The target is a Uma2 family endonuclease from Aureimonas.

Target sequence: MNEPRTAEPWSPTRFLRWQEGEDALHELVDGFPLKLPEDVTRRHDRLAVALIGWLGTALRGTRYVPFTRRFAVETRPGQIRRPAVGVDAGATAPEAWIASEPIAVFEIVTDLLRDFNRLRKIADYQRAPFLRHIVFCDEASPRAVHWSRLTGAGWDEASVEGLDAVLPLTGLGVTLPLRALYASALV

The binder is a nanobody of 124 residues, starting from: QVQLVESGGGLVQAGGSLRLSCAASGFTFSMAVMAWFRRAPGKEREFVAAILVSEGDTFYTDSVKGRFTISRDHAKNTVSLQMNSLRPEDTAVYYCAALIRTRNTRIAEDYDYWGQGTRVTVSA

A model of the two together, with the target as the first chain:
Amino acid sequence: MNEPRTAEPWSPTRFLRWQEGEDALHELVDGFPLKLPEDVTRRHDRLAVALIGWLGTALRGTRYVPFTRRFAVETRPGQIRRPAVGVDAGATAPEAWIASEPIAVFEIVTDLLRDFNRLRKIADYQRAPFLRHIVFCDEASPRAVHWSRLTGAGWDEASVEGLDAVLPLTGLGVTLPLRALYASALV
Amino acid sequence: QVQLVESGGGLVQAGGSLRLSCAASGFTFSMAVMAWFRRAPGKEREFVAAILVSEGDTFYTDSVKGRFTISRDHAKNTVSLQMNSLRPEDTAVYYCAALIRTRNTRIAEDYDYWGQGTRVTVSA
């Protein structure tokens, strides 16, 4: 049983301590814990595994460390999101639950072309000061939308489809081919 | 100033070999997809091969697979296409291209930069 609806928003410290006692994973959004879906499809899980595996190999020997959904990104004070996969560039303590320098976040969604709820989450990620890459991947087909932060303050957006598409992750010094995610998720 | 300069084209007999080279400057080579396209007389440009410079992953059109090898040299900012077992149907102008945006690697219109081309003629 979480939250009564009070006028006082939750602090990150209160949220993280409360989350330790909860089986279901939550984000902290506009001062309140919002429950994430407990189960993922095999398609979702295989994409997450493929992405973490690829990032692990591609980033070997660098300071960039991939992480999974149970780790978190504070996009602004008091706003905590849990991407399906992320990459932390900071010297984060082993006991920490929040990335100190999140560089990239990856979300895996059921229907990329029709998921308008992602707009709020994208806006949150765009406020995160260290973030250079926001990627939303379709769960069922090789489609992605890539926001990247170029020189200056603005974000560039690109949508791609197909196994032959690539996403340059310039903040990480690697280029992600969609084939790495989607071809390995078959069989 | 972005420049892609191809070299190594020429006339060769069927069954022979050629090595094309492309010198790149004016962009971050390590973050690019480098590719070769070709244009036979009367035809549209077609994808031949690509390489992700940072990762080394390679892609080939079916008709050249096993005969052509794309490679890159980080120190010289060059990409090469080793063409073996050449056939008359490989006759074309070969173009070096570079892609630095989130795009499809096999679509010519998606590429950001292009070289002038080098002619390859394979005689029977």

The site consists mainly of target strands, which present hydrophobic residues such as Val160, Val166, Leu167 and Val174 alongside His146 and Thr175. A target loop contributes Asp164, and a helix contributes Trp54. Numbering is sequential along each chain and follows no antibody scheme. All structures and effects on binding are computed rather than measured. Each design is made from, and compared with, the best so far, called the baseline.

## Design 1: positions 103 and 104

Swapping Arg103 to Tyr and Asn104 to Lys in CDR3 gives a large predicted loss. In the baseline, Arg103 pairs its backbone with target Val166, and Asn104 rests against target Asp164. The variant cannot be placed reliably, so neither swap can be singled out.

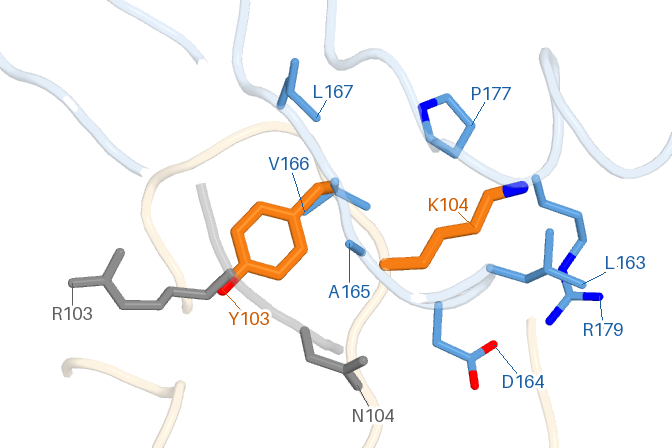
Arg103 to Tyr and Asn104 to Lys are overlaid on the baseline pose near target Asp164 and Val166, with old side chains gray, new ones orange and target residues blue. Here and below, any dashes link polar atoms that lie close in one sampled model; some don't hold up in repeat predictions, and the text doesn't count them.

## Design 2: positions 101 and 105

With Arg101 to Glu and Thr105 to Ile in CDR3, predicted affinity falls sharply. Arg101 only grazes target Val166 and Pro168, while Thr105 hydrogen-bonds to the backbone of target Asp164. No dependable complex emerges. Isoleucine lacks the hydroxyl, but reversing a charge in a loop that meets an acidic residue may also matter.

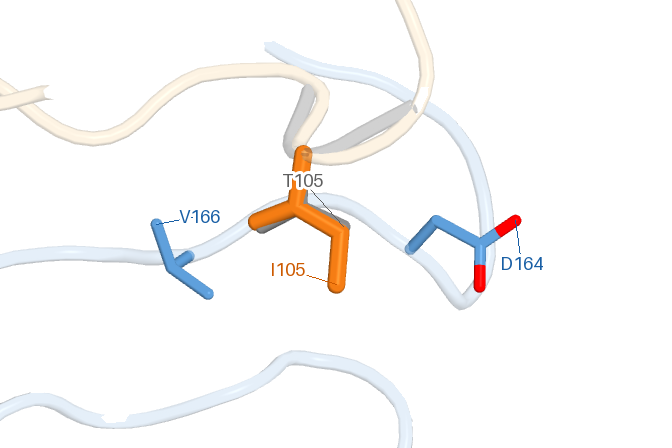
Thr105 to Ile is overlaid on the baseline pose beside target Asp164 and Val166.

## Design 3: positions 59 and 105

Phe59 to Ile in CDR2 and Thr105 to Val leave predicted affinity about unchanged, and the baseline stays. Position 59 loses a marginal contact with target Arg179. Valine, shaped like threonine, keeps the backbone pairing with target Asp164 and the packing on target Val166. The hydroxyl's hydrogen bond disappears, suggesting that it is dispensable.

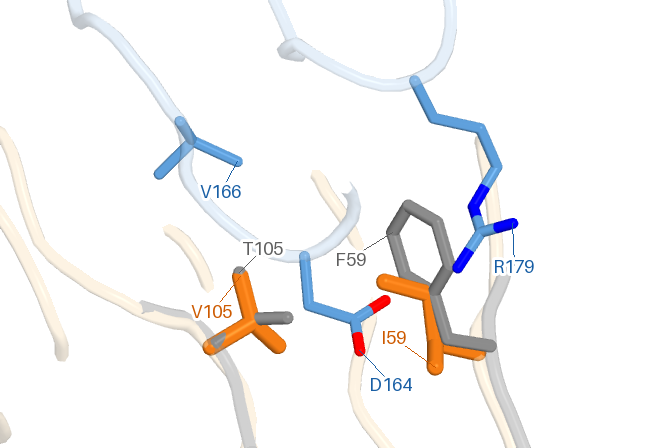
Thr105 to Val and Phe59 to Ile appear with target Asp164, Val166 and Arg179.

## Design 4: positions 31 and 104

The combination of Met31 to Thr in CDR1 and Asn104 to Thr is computed to be strongly unfavorable. Met31 lies against target Pro168, Thr170, Gly173 and Val174, and Asn104 against target Asp164. Without a trustworthy model of the variant, these contacts cannot show which swap is responsible.

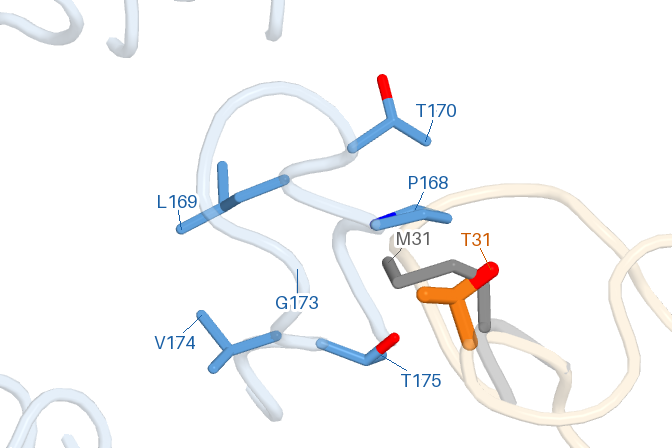
Met31 to Thr is superimposed on the baseline pose near target Thr170, Gly173 and Val174.

## Design 5: positions 52 and 57

With Leu52 to Ile and Asp57 to Ile in CDR2, predicted affinity rises, and this design becomes the baseline. Ile52 covers target Val166, Thr175 and Pro177 as leucine did, and position 57 still only brushes Pro177. The contacts do not explain the gain, although removing a charge beside a nonpolar patch could help.

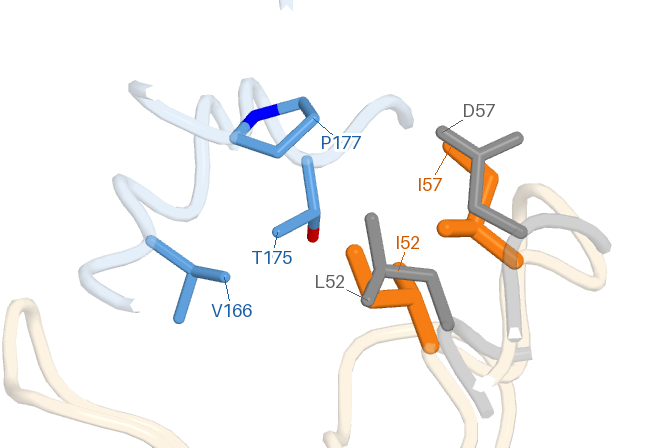
Leu52 to Ile and Asp57 to Ile appear with target Val166, Thr175 and Pro177.

## Design 6: positions 100 and 103

The design carrying Ile100 to Trp and Arg103 to Tyr in CDR3 is expected to be a much weaker binder. Ile100 scarcely reaches target Pro168, while Arg103 bonds through its backbone to target Val166. The variant's placement is uncertain, perhaps because bulky aromatic rings disturb the loop shape needed for that pairing.

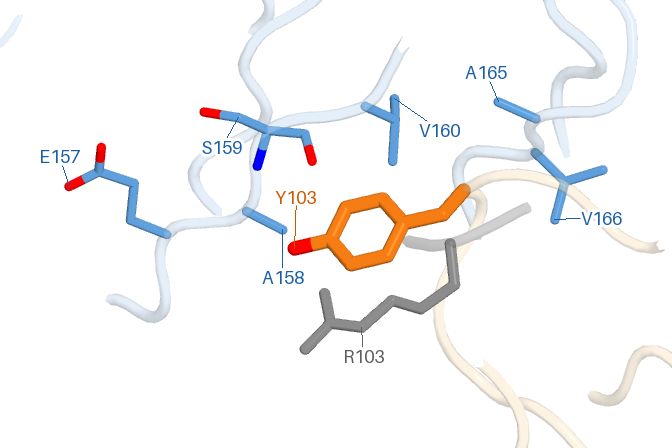
Arg103 to Tyr is overlaid on the baseline pose near target Ala158, Val160 and Val166.

## Design 7: positions 54 and 55

Ser54 to Arg and Glu55 to Tyr in CDR2 bring a large predicted loss. The binder's Ser54 lightly touches target Gly173, Val174 and Thr175, and its Glu55 leans on the target's Trp54. No reliable arrangement is found for the variant, whose larger side chains may not fit here.

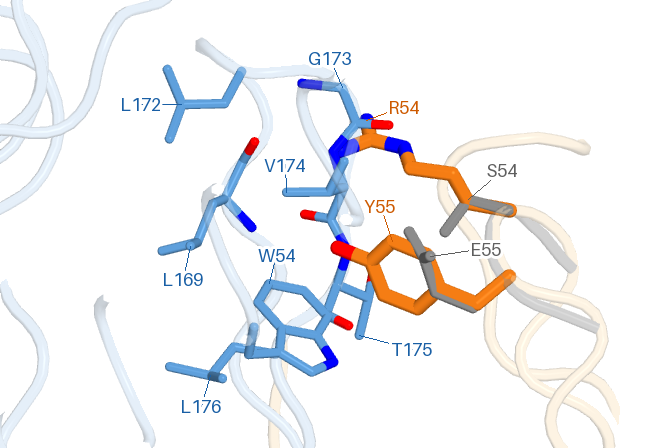
Ser54 to Arg and Glu55 to Tyr are overlaid on the baseline pose near target Trp54, Val174 and Thr175.

## Design 8: positions 31 and 105

Predicted affinity increases with Met31 to Thr and Thr105 to Leu, and both swaps enter the baseline. Thr31 keeps contact with target Thr170, Gly173 and Val174 and adds a hydrogen bond from its backbone to target Thr175. Binder Ser54 now settles against target Val174, so the shorter residue at 31 may allow a closer approach.

Leu105 retains the backbone pairing with target Asp164, loses the hydroxyl bond, and packs against Asp164 instead of target Val166. Neither swap can claim the gain alone, but the tolerance of Thr31 here points to Asn104 to Thr as the likelier problem in design 4.

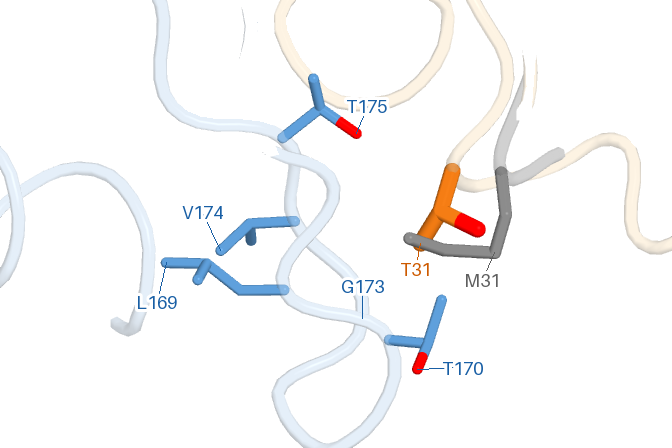
Met31 to Thr appears with target Thr170, Gly173, Val174 and Thr175.

## Design 9: positions 54 and 99

After Ser54 to Asn and the CDR3 swap Leu99 to Met, predicted affinity decreases steeply. Ser54 sits against target Val174 and hydrogen-bonds to the backbone of target Thr175. Asn54 trades both for a bond to the backbone of target Gly173, while binder Glu55 takes up bonding to Thr175. Position 99 still only skims target Val166, so losing the compact serine is the more plausible cause.

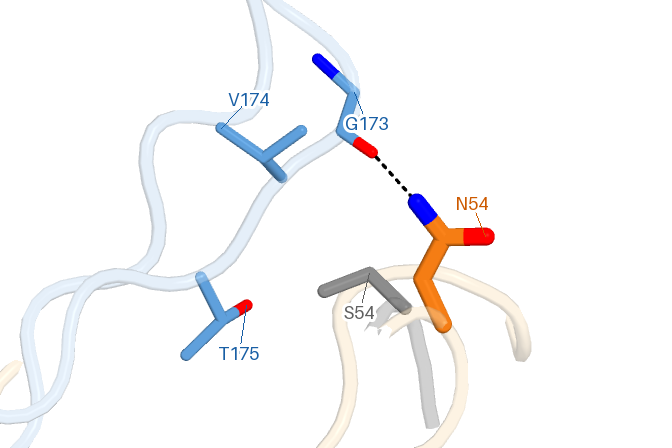
Ser54 to Asn appears with target Gly173, Val174 and Thr175.

## Design 10: positions 101 and 104

Arg101 to Leu with Asn104 to Ser is computed to be highly unfavorable. Arg101 lies at the fringe of target Val166 and Pro168, and Asn104 contacts target Asp164. The variant yields no credible complex. Every replacement of either residue so far accompanies a predicted loss, suggesting that one or both help shape CDR3.

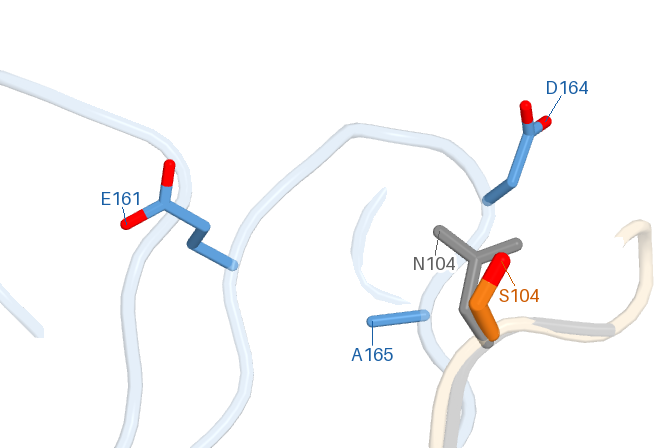
Asn104 to Ser is superimposed on the baseline pose near target Glu161, Asp164 and Ala165.

## Design 11: positions 55 and 102

A large predicted loss follows Glu55 to Tyr and Thr102 to Glu. Glu55 touches target Trp54, while Thr102 in CDR3 hydrogen-bonds to target His146 amid target Ala158, Val160 and Leu167. The variant has no dependable placement, but burying a longer, charged side chain among these nonpolar residues would probably be costly.

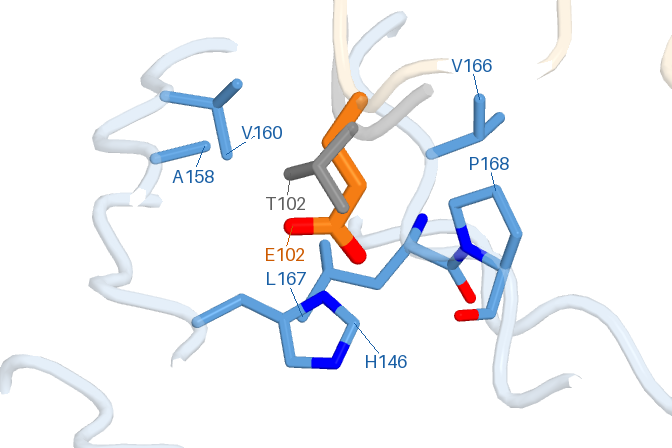
Thr102 to Glu is overlaid on the baseline pose near target His146, Ala158, Val160 and Leu167.

## Design 12: positions 102 and 105

With Thr102 to Leu and Leu105 to Val, the nanobody is expected to be a far weaker binder. Its new contacts are uncertain, but leucine cannot reproduce the side-chain hydrogen bond from Thr102 to target His146. Because Val105 preserves the pairing with target Asp164 in design 3, suspicion falls mainly on position 102.

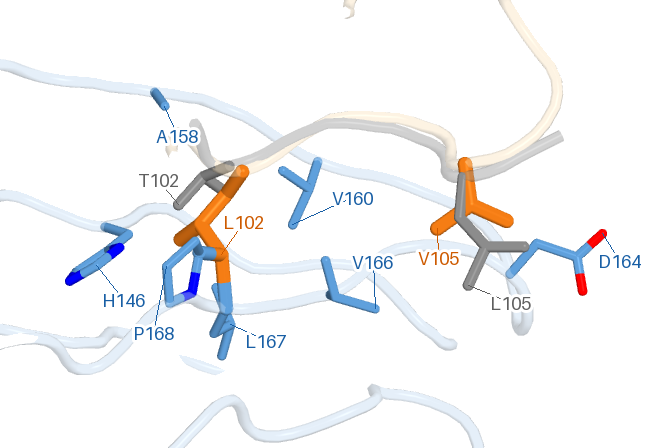
Thr102 to Leu and Leu105 to Val appear with target His146, Val160, Asp164 and Leu167.

## Design 13: positions 103 and 106

Predicted affinity falls greatly with Arg103 to Glu and Arg106 to Pro in CDR3. Arg103 pairs with target Val166, and Arg106 forms a salt bridge with target Asp164, despite lying near the like-charged target Arg179. The variant cannot be positioned with confidence. Losing the bridge, adding negative charge and constraining the backbone with proline could each contribute.

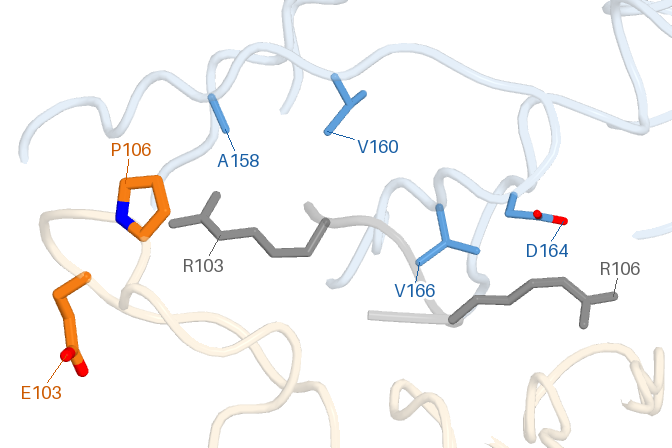
Arg103 to Glu and Arg106 to Pro are overlaid on the baseline pose near target Val160, Asp164 and Val166.

## Design 14: positions 54 and 102

Combining Ser54 to Asp with Thr102 to Leu is computed to be very unfavorable. The swaps remove the small hydroxyl side chains at the backbone of target Thr175 and at target His146, respectively. No convincing complex results, consistent with a need for compact hydrogen-bonding residues at one or both positions.

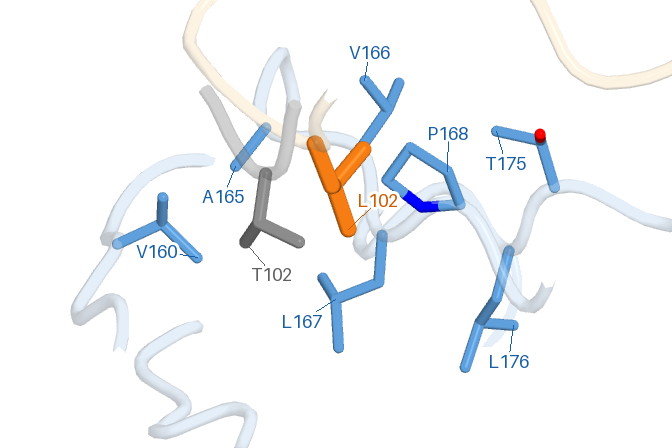
Thr102 to Leu is superimposed on the baseline pose near target Val160, Val166 and Leu167.

## Design 15: positions 99 and 106

Leu99 to Phe and Arg106 to Thr produce a large predicted loss. Leu99 hardly meets target Val166, whereas Arg106 pairs its charge with target Asp164. The new interface is unresolved. Threonine cannot form that salt bridge, though the phenyl ring might also crowd the loop.

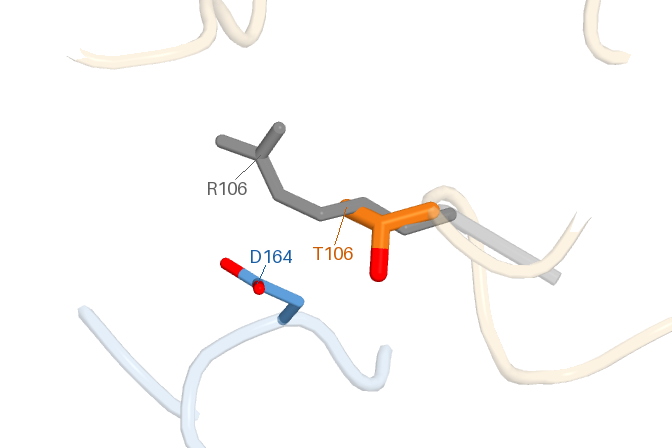
Arg106 to Thr appears with target Asp164.

## Design 16: positions 55 and 103

With Glu55 to His and Arg103 to Phe, predicted affinity decreases sharply. The original residues meet target Trp54 and the backbone of target Val166, respectively, and the variant gives no reliable model. Phenylalanine could in principle keep a backbone bond, so the contacts leave the cause open.

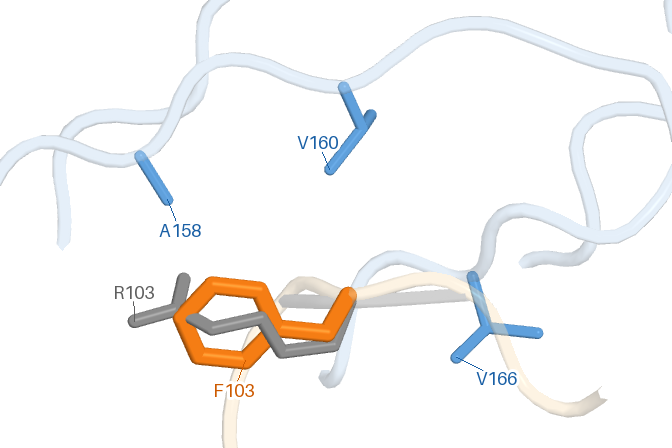
Arg103 to Phe appears with target Ala158, Val160 and Val166.

## What the predictions favor

Design 8 is the best of the series and is expected to be a much stronger binder than the start. It carries Met31 to Thr, Leu52 to Ile, Asp57 to Ile and Thr105 to Leu.

Final sequence: QVQLVESGGGLVQAGGSLRLSCAASGFTFSTAVMAWFRRAPGKEREFVAAIIVSEGITFYTDSVKGRFTISRDHAKNTVSLQMNSLRPEDTAVYYCAALIRTRNLRIAEDYDYWGQGTRVTVSA

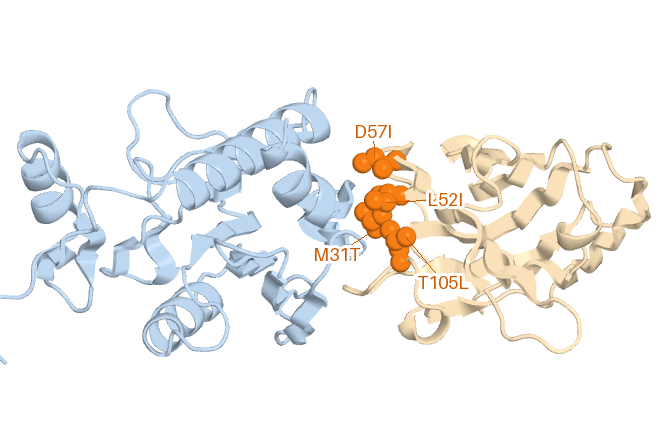
The final complex shows the target in pale blue, the binder in pale orange and side chains differing from the start as orange spheres.

The predictions favor a CDR3 whose backbone pairs with target Val166 and Asp164 through positions 103 and 105. Small, polar Thr102 reaches target His146, while Asn104 and positively charged Arg106 attend to Asp164. Position 105 needs no hydroxyl and accepts leucine. In the other loops, hydrophobic Val33 and Ile52 cover target Val166 and Pro177, compact Thr31 and Ser54 bond to target Thr175, and Glu55 rests on target Trp54, with nonpolar Ile57 at the margin.

Because all swaps come in pairs, individual preferences remain inferences. On that footing, the predictions argue against enlarging binder residues 54 or 102, placing aromatic rings at 55 or 103, and replacing Asn104 or the arginines at 101, 103 and 106.